User: Here is a DUF433 domain-containing protein from bacteria, possibly just one domain of it, and a 74-residue minibinder.

Target: MYITDYITIDPNICHGKPCFKGTRIMVYLVLEMLAAGETPDDVIAAYPDLTKDAIAAALLFAAKTTAVSEREVPFAQPLHASVSR

Starting design: PSDEEFKEAFKAFLKLGKNIIENGLENSPEAMKELREAFKNVMKALTGKDPEELEIEYISDEELKELIKILLKQ

This is the structural model for those sequences.
């Protein structure tokens, strides 16, 4: 399973927040639903474009990024998109 | 796997992670091994696949700790 198969960060989608590929559904939203006690079927009922594998990728993504928690924009930095000079 | 299986696995994962953080067990190899197994159970309950079948990249103790912190902040 590759996180990049399910999750993208694009400045033009969700204002650069991590979203499920091919959708405008924020990864953070799914993490909140799970933490609140909702099940994978509850998530998919609310967002039918998602799969259980996508939800699994969201958990892996959260583990791999230290900046997702309080700032919500771990990849929004334009390090490689805006090289001055 | 069923939603009930996921609920039990996820609850166990969060409870263990909370205990580790509250008791300062982040540097205990035994505690972190248990947390890693609990995470594998969550992933199996969610996908129906063993983590090896998913080809999941290795998840460090630090990464597991960060995941717990993110989920507990919700």
């Amino acid at each position: 399973m590759y996180i990049t198969d399910y999750i993208t960060i694009d400045p033009n989608i969700c204002h650069g927040k991590p979203c499920f590929k091919g959708t405008r559904i924020m990864v953070y939203l799914v993490l909140e639903m799970l933490a609140a006690g909702e099940t994978p079927d509850d998530v998919i009922a609310a967002y039918p474009d998602l799969t259980k594998d996508a939800i699994a990728a969201a958990l892996l993504f959260a583990a791999k990024t230290t900046a997702v928690s309080e700032r919500e924009v771990p990849f929004a930095q334009p390090l490689h998109a805006s090289v001055s000079r | 796997p069923s939603d009930e299986e996921f609920k039990e696995a996820f609850k166990a994962f969060l409870k263990l992670g909370k205990n580790i953080i509250e008791n300062g067990l982040e540097n205990s190899p035994e505690a972190m091994k248990e947390l890693r197994e609990a995470f594998k159970n969550v992933m199996k309950a969610l996908t129906g696949k063993d983590p090896e079948e998913l080809e999941i990249e290795y998840i460090s103790d630090e990464e597991l700790k960060e995941l717990i912190k993110i989920l507990l902040k919700q």

How does the binder sit?

Reply: It lays three helices against a mostly helical surface. From the first helix, D3 hydrogen-bonds to target T39, F6 rests on target L34 and P40, and F10 meets L34. From the second, F39 and M43 cover target L60, while L46 nestles among target P40, K52, I55 and A56.

In the following loop, K49 forms a salt bridge with target D53, and L54 pairs its backbone with target M1. The third helix puts L67 and I70 against target A62, and E63 makes a salt bridge with target K64. All structures and binding effects here are computed, not measured.

User: What impact do F10M, L54F and E66N together have on binding strength?

Reply: Predicted binding strength increases, and this mutant becomes the reference. In the first helix, M10 meets target L59, whereas F10 lay on L34. The loop's F54 keeps side-chain contact with target M1 and also reaches L60, while the backbone bond to M1 now comes from binder E53. N66, in the third helix, only skims the target around T66, much as the glutamate did.

Binder F39 and L71 gain contacts with target L59 and A35 respectively, though binder Y58 loses its bond to target K64 and binder I59 comes off L60. Fuller coverage of the target's leucines may explain the gain, but no single mutation can take the credit.

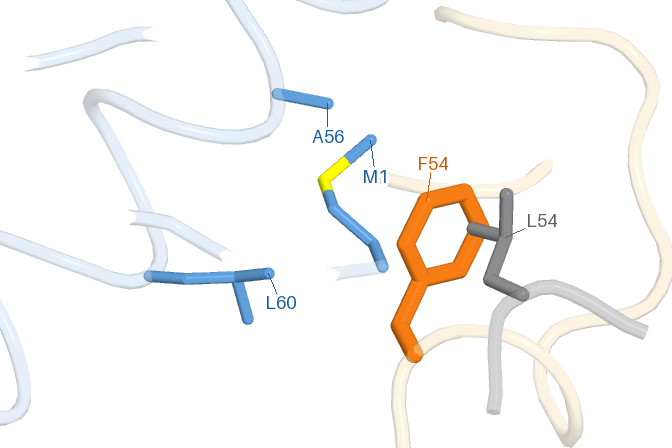
L54F near target M1, A56 and L60, with the old binder laid onto the new pose, the old side chain gray, the new one orange and target residues blue. In every panel, a dashed line is a polar contact in that particular model; some don't hold up in repeat predictions, and the text doesn't count them.

User: True or false: L46A with N66Y makes a weaker binder.

Reply: True, it is predicted to be weaker. L46 fills the space among target P40, K52, I55 and A56, but alanine only grazes P40 and K52. Y66 makes fuller contact with target T65 and T66 than asparagine does. The likeliest reading is that this cannot repay the lost hydrophobic packing at 46, although the tyrosine could carry a cost of its own.

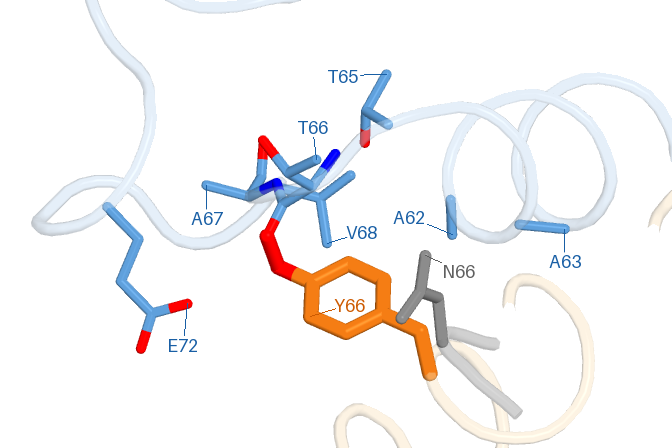
N66Y beside target A62, A63, T65 and T66.

User: Do K33R and I70T improve complementarity at the interface?

Reply: No, computed binding is essentially unchanged, so the reference stays. Position 33, in the second helix, does not engage the target as lysine or arginine. I70 leans on target A62, while the smaller, more polar threonine just brushes L31 and A62. That contact appears to have some slack.

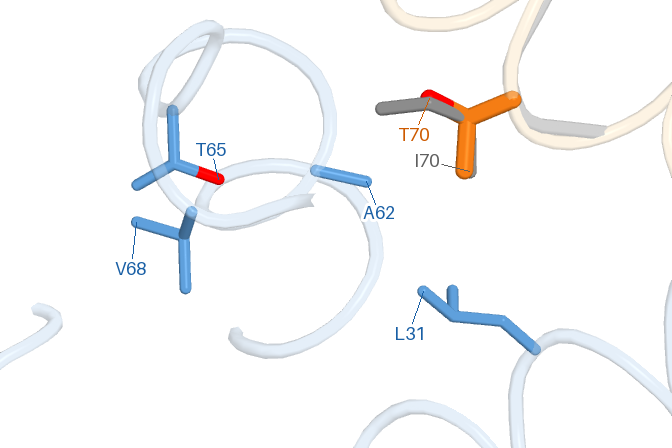
I70T among target L31, A62, T65 and V68.

User: Tell me if P1A, K49E and L67A compromise binding.

Reply: Yes, modelled binding is compromised. The binder's first residue grazes target K52 either way. K49E removes the salt bridge to target D53, replacing a complementary charge with a like one. L67A keeps contact with target A63 but no longer reaches A62. Either the lost ion pair or the smaller hydrophobic side chain could be responsible.

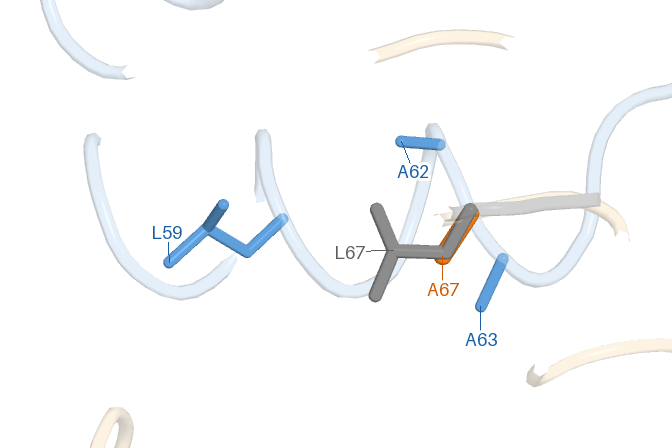
L67A facing target L59, A62 and A63.

User: Do D3N, L46K and Y58M leave binding intact?

Reply: No, they are predicted to impair it severely. N3 keeps the hydrogen bond to target T39, and loop position 58 only skims target K64 before and after. K46 gains a salt bridge with target D53 but gives up P40 and I55. Binder M43 also loses target L59, and F54 loses L60. I suspect the lysine, since a charged tip is a poor substitute for leucine in a largely nonpolar pocket, though it is not tested alone.

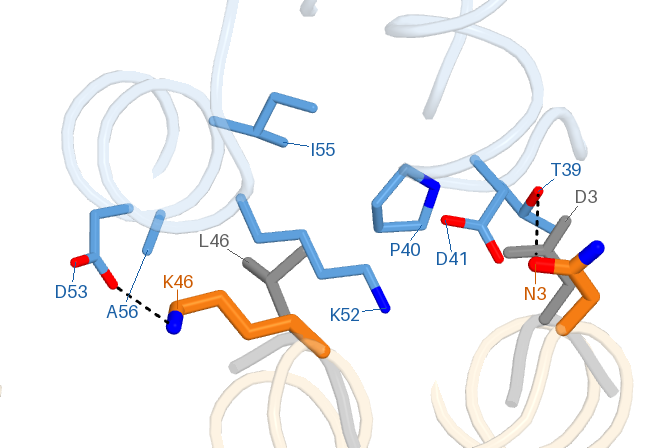
L46K and D3N with target T39, P40, D41, K52, D53, I55 and A56.

User: Weaker or stronger: the binder with K44E?

Reply: Neither, by prediction, and the reference is kept. Position 44 is in the second helix, but neither side chain holds a contact with the target, which probably explains why reversing its charge matters so little.

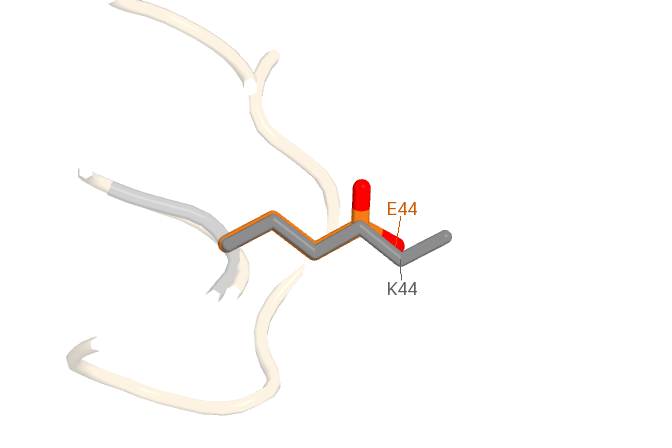
K44E, with no target residue close enough to draw.

User: Identify the impact of P1D on binding strength.

Reply: Computed binding strength is about the same, so the mutation is not kept. Proline at the binder's tip only brushes target K52. Aspartate could in principle pair with that lysine, but it forms no lasting contact.

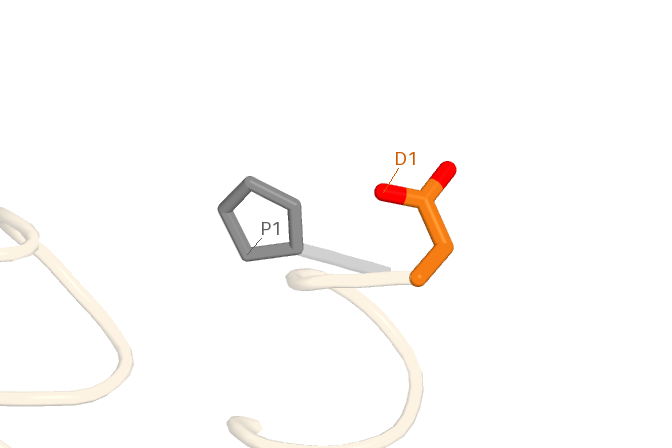
P1D, with no target residue in drawing range.

User: True or false: E53M with I59D weakens the binder.

Reply: True, the model has it weaker. Both mutations lie in the loop before the third helix. With M53, the backbone hydrogen bond to target M1 disappears. Binder I59 lies against target A63, whereas the charged aspartate makes no contact, and F54 slips off target L60. Methionine has the same backbone groups as glutamate, so the lost bond suggests that the loop sits differently.

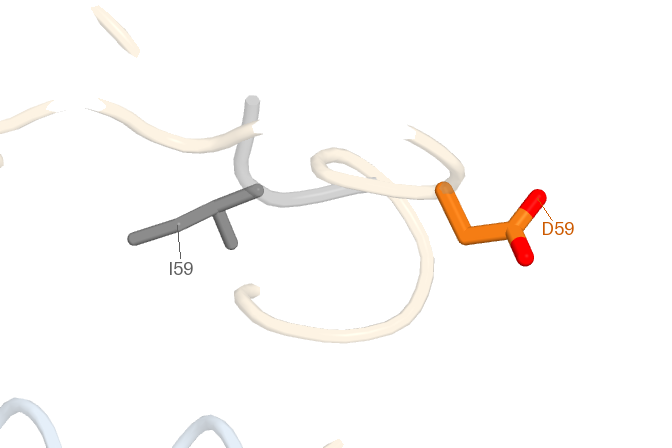
I59D, with the old binder laid onto the new pose and no target residue near enough to show.

User: Do F6V, F54I and I59Y give a better fit to the target?

Reply: No, predicted binding worsens sharply. V6 keeps target P40 but loses L34. I54 loses target L60 and only grazes M1. Y59 does extend its contact from target A63 to L60 and K64.

Elsewhere, binder D3 trades target T39 for a salt bridge with K52, T47 picks up target M1, and F39 leaves target L59. Shrinking both phenylalanines plausibly costs more than the new contacts return, though the tyrosine may share the blame.

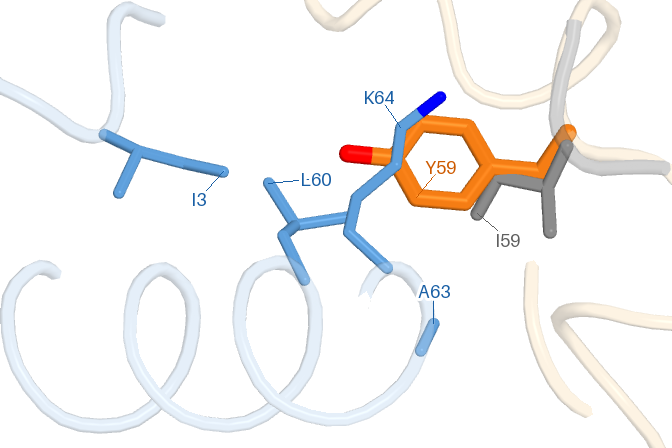
I59Y next to target I3, L60, A63 and K64.

User: Does D61Y compromise binding?

Reply: It doesn't; it is predicted to strengthen it, and the mutant becomes the reference. Position 61, in the third helix, stays clear of the target with either residue, so direct contact does not explain the gain. Binder L67 now reaches target L59 and L71 reaches L34, while F39 loses target L59 and F54 loses L60. The third helix may be settling a little differently.

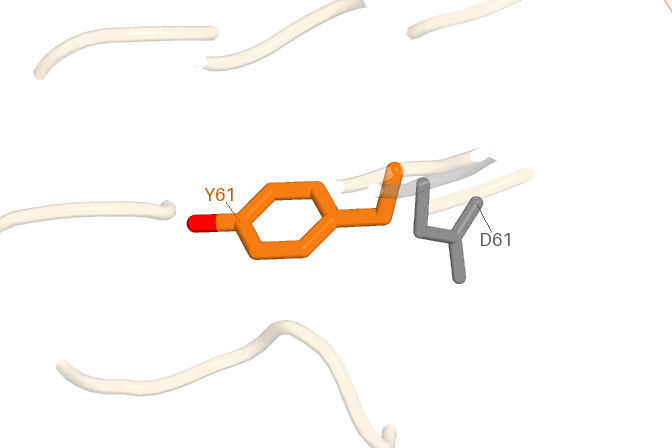
D61Y, with no target residue close enough to appear.

User: Is binding left intact by L67F and L71I?

Reply: No, computed binding is badly impaired. These third-helix leucines both touch target L59, and L71 also covers L34 and A35. F67 trades L59 for A62 while keeping A63, and I71 meets only target L31.

The whole binder shifts. Its M10, L14 and F39 find hydrophobic contacts, but E53 loses its backbone bond to target M1, and E63 loses target A63 and the salt bridge to K64. Both replacements are hydrophobic, so shape seems to matter here as well.

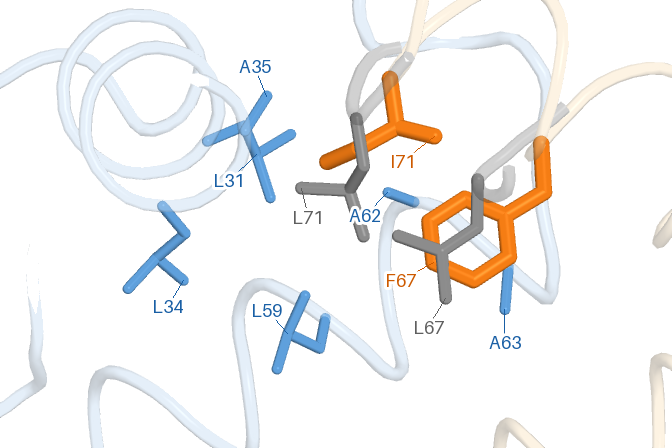
L67F and L71I against target L31, L34, A35, L59, A62 and A63.

User: Weaker or stronger with L46D and L71V?

Reply: Much weaker in the prediction, which yields no reliable placement of the binder, so the new contacts cannot be read. Aspartate brings a short, charged side chain to the position that fills the pocket by target P40 and I55. Valine shortens the residue that spans target L34, A35 and L59. Disturbing both hydrophobic anchors is the probable cause.

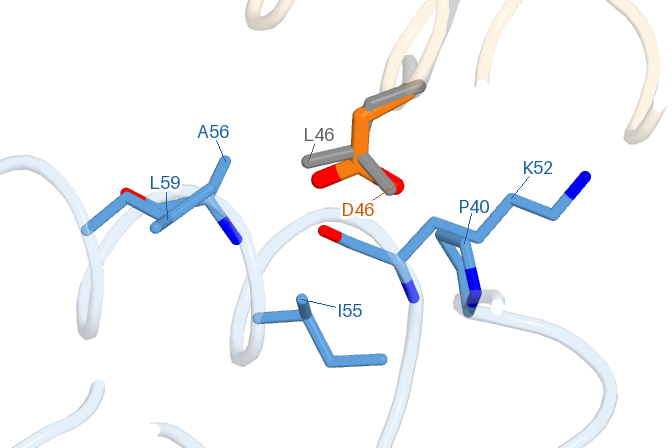
L46D with target P40, K52, I55, A56 and L59.

User: How do E62D, L67E and K73E affect binding strength?

Reply: Predicted binding strength falls steeply, and again the binder's position is uncertain. In the reference, E62 in the third helix and K73 in the tail make no lasting contact, while L67 lies on target L59 and A63. That makes L67E the main suspect, because burying a carboxylate against nonpolar residues is costly.

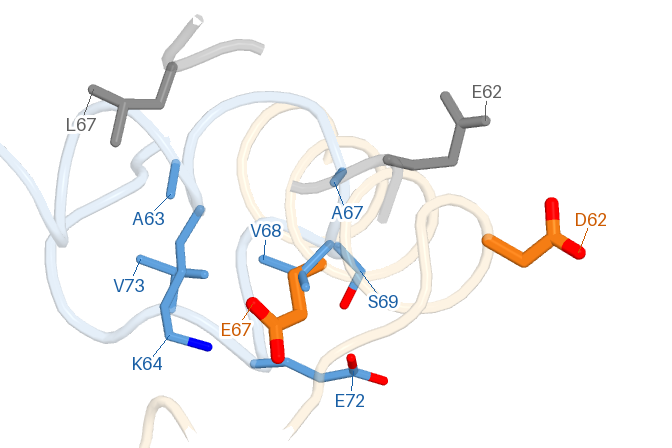
L67E and E62D, with the mutant laid onto the earlier design's pose near target A63, K64, A67 and V68.

User: True or false: F6Y with E53V makes the binder weaker.

Reply: False; its computed binding hardly moves, and the reference stands. Y6 keeps an aromatic ring on target P40 and exchanges L34 for T39. V53 preserves the backbone bond to target M1, so that bond does not require a glutamate side chain.

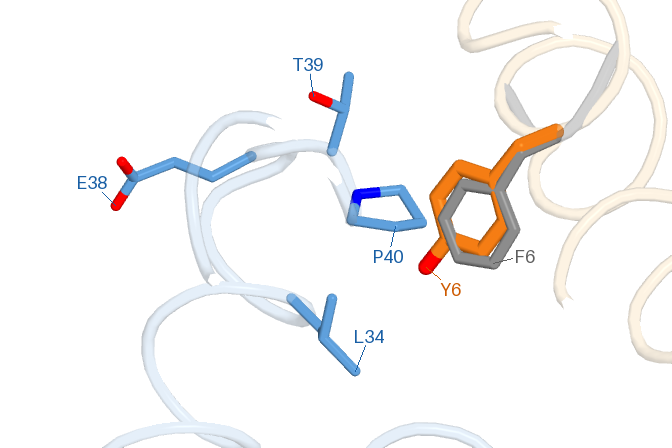
F6Y beside target L34, E38, T39 and P40.

User: Does D3S improve complementarity?

Reply: No, modelled binding worsens. D3 sits near the like charge of target D41, but it hydrogen-bonds to T39 and to the backbone of D41. Serine removes the repulsion, still touches T39 and bonds to D41, yet it loses the hydrogen bond to T39. Binder L71 also comes off target L34. Aspartate's hydrogen bonds appear to be worth more than the charge penalty.

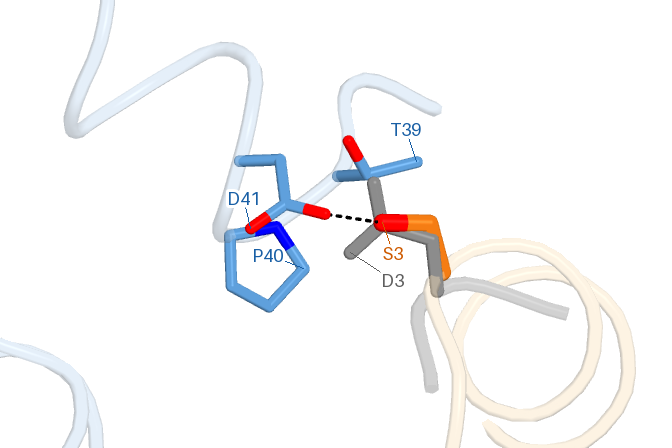
D3S with target T39, P40 and D41.

User: Tell me if I59L and K73G compromise binding.

Reply: They don't; predicted binding strengthens, and this mutant becomes the reference. Binder I59 only skims target L60, A63 and K64, and leucine just brushes L60 and K64. Position 73 stays off the target with either residue. However, binder F39 regains target L59 and F54 regains L60, while L71 loses A35. The benefit may come from that repacking, but it cannot be assigned to either mutation alone.

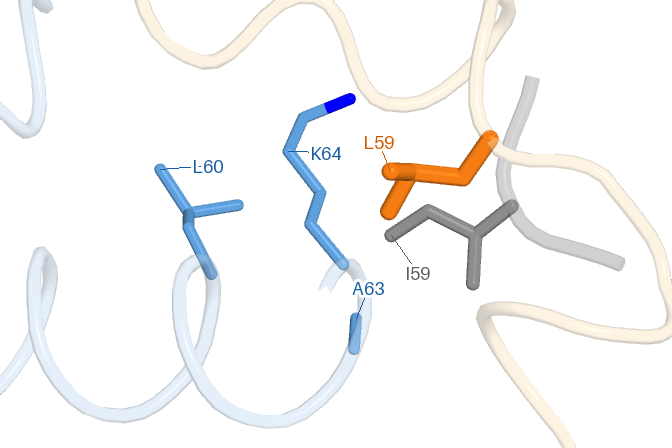
I59L near target L60, A63 and K64.

User: Which design is best overall?

Reply: That last mutant, which carries F10M, L54F, I59L, D61Y, E66N and K73G. It is predicted to bind far better than the starting design, and its interface is modelled with confidence.

Final design: PSDEEFKEAMKAFLKLGKNIIENGLENSPEAMKELREAFKNVMKALTGKDPEEFEIEYLSYEELKNLIKILLGQ

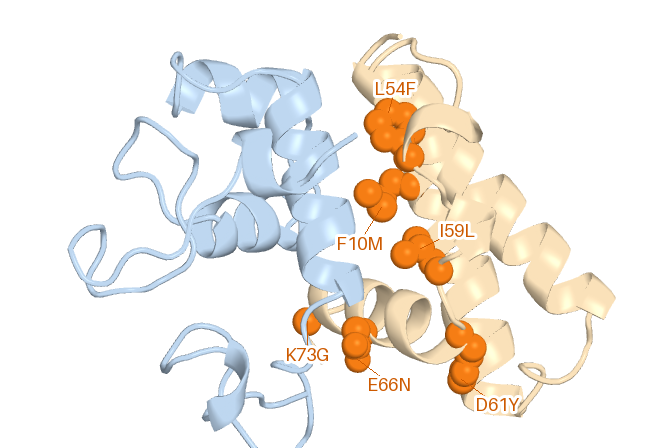
The final complex, with the target pale blue, the binder pale orange and side chains that differ from the start as orange spheres.

User: What does this target want from a binder?

Reply: The predictions favor well-fitted hydrophobic side chains over target L34, P40, I55, A56, L59, L60 and A63. On the binder, that means leucines at 46, 67 and 71, an aromatic ring at 6, F54 against target M1 and L60, and F39 and M43 over the target's leucines. Much of this evidence comes from combined mutations, so individual contributions are inferred.

Around that core, they favor D3 hydrogen-bonding to target T39, K49 and E63 pairing with target D53 and K64, and a loop whose backbone bonds to target M1. Leucine at 59 and tyrosine at 61 accompany predicted gains, probably indirectly, while positions 1, 33 and 44 tolerate the changes tried.

They argue against charge at 46 or 67, against shrinking or reshaping the hydrophobic anchors, and against giving up the hydrogen bonds of D3 just to remove a nearby like charge.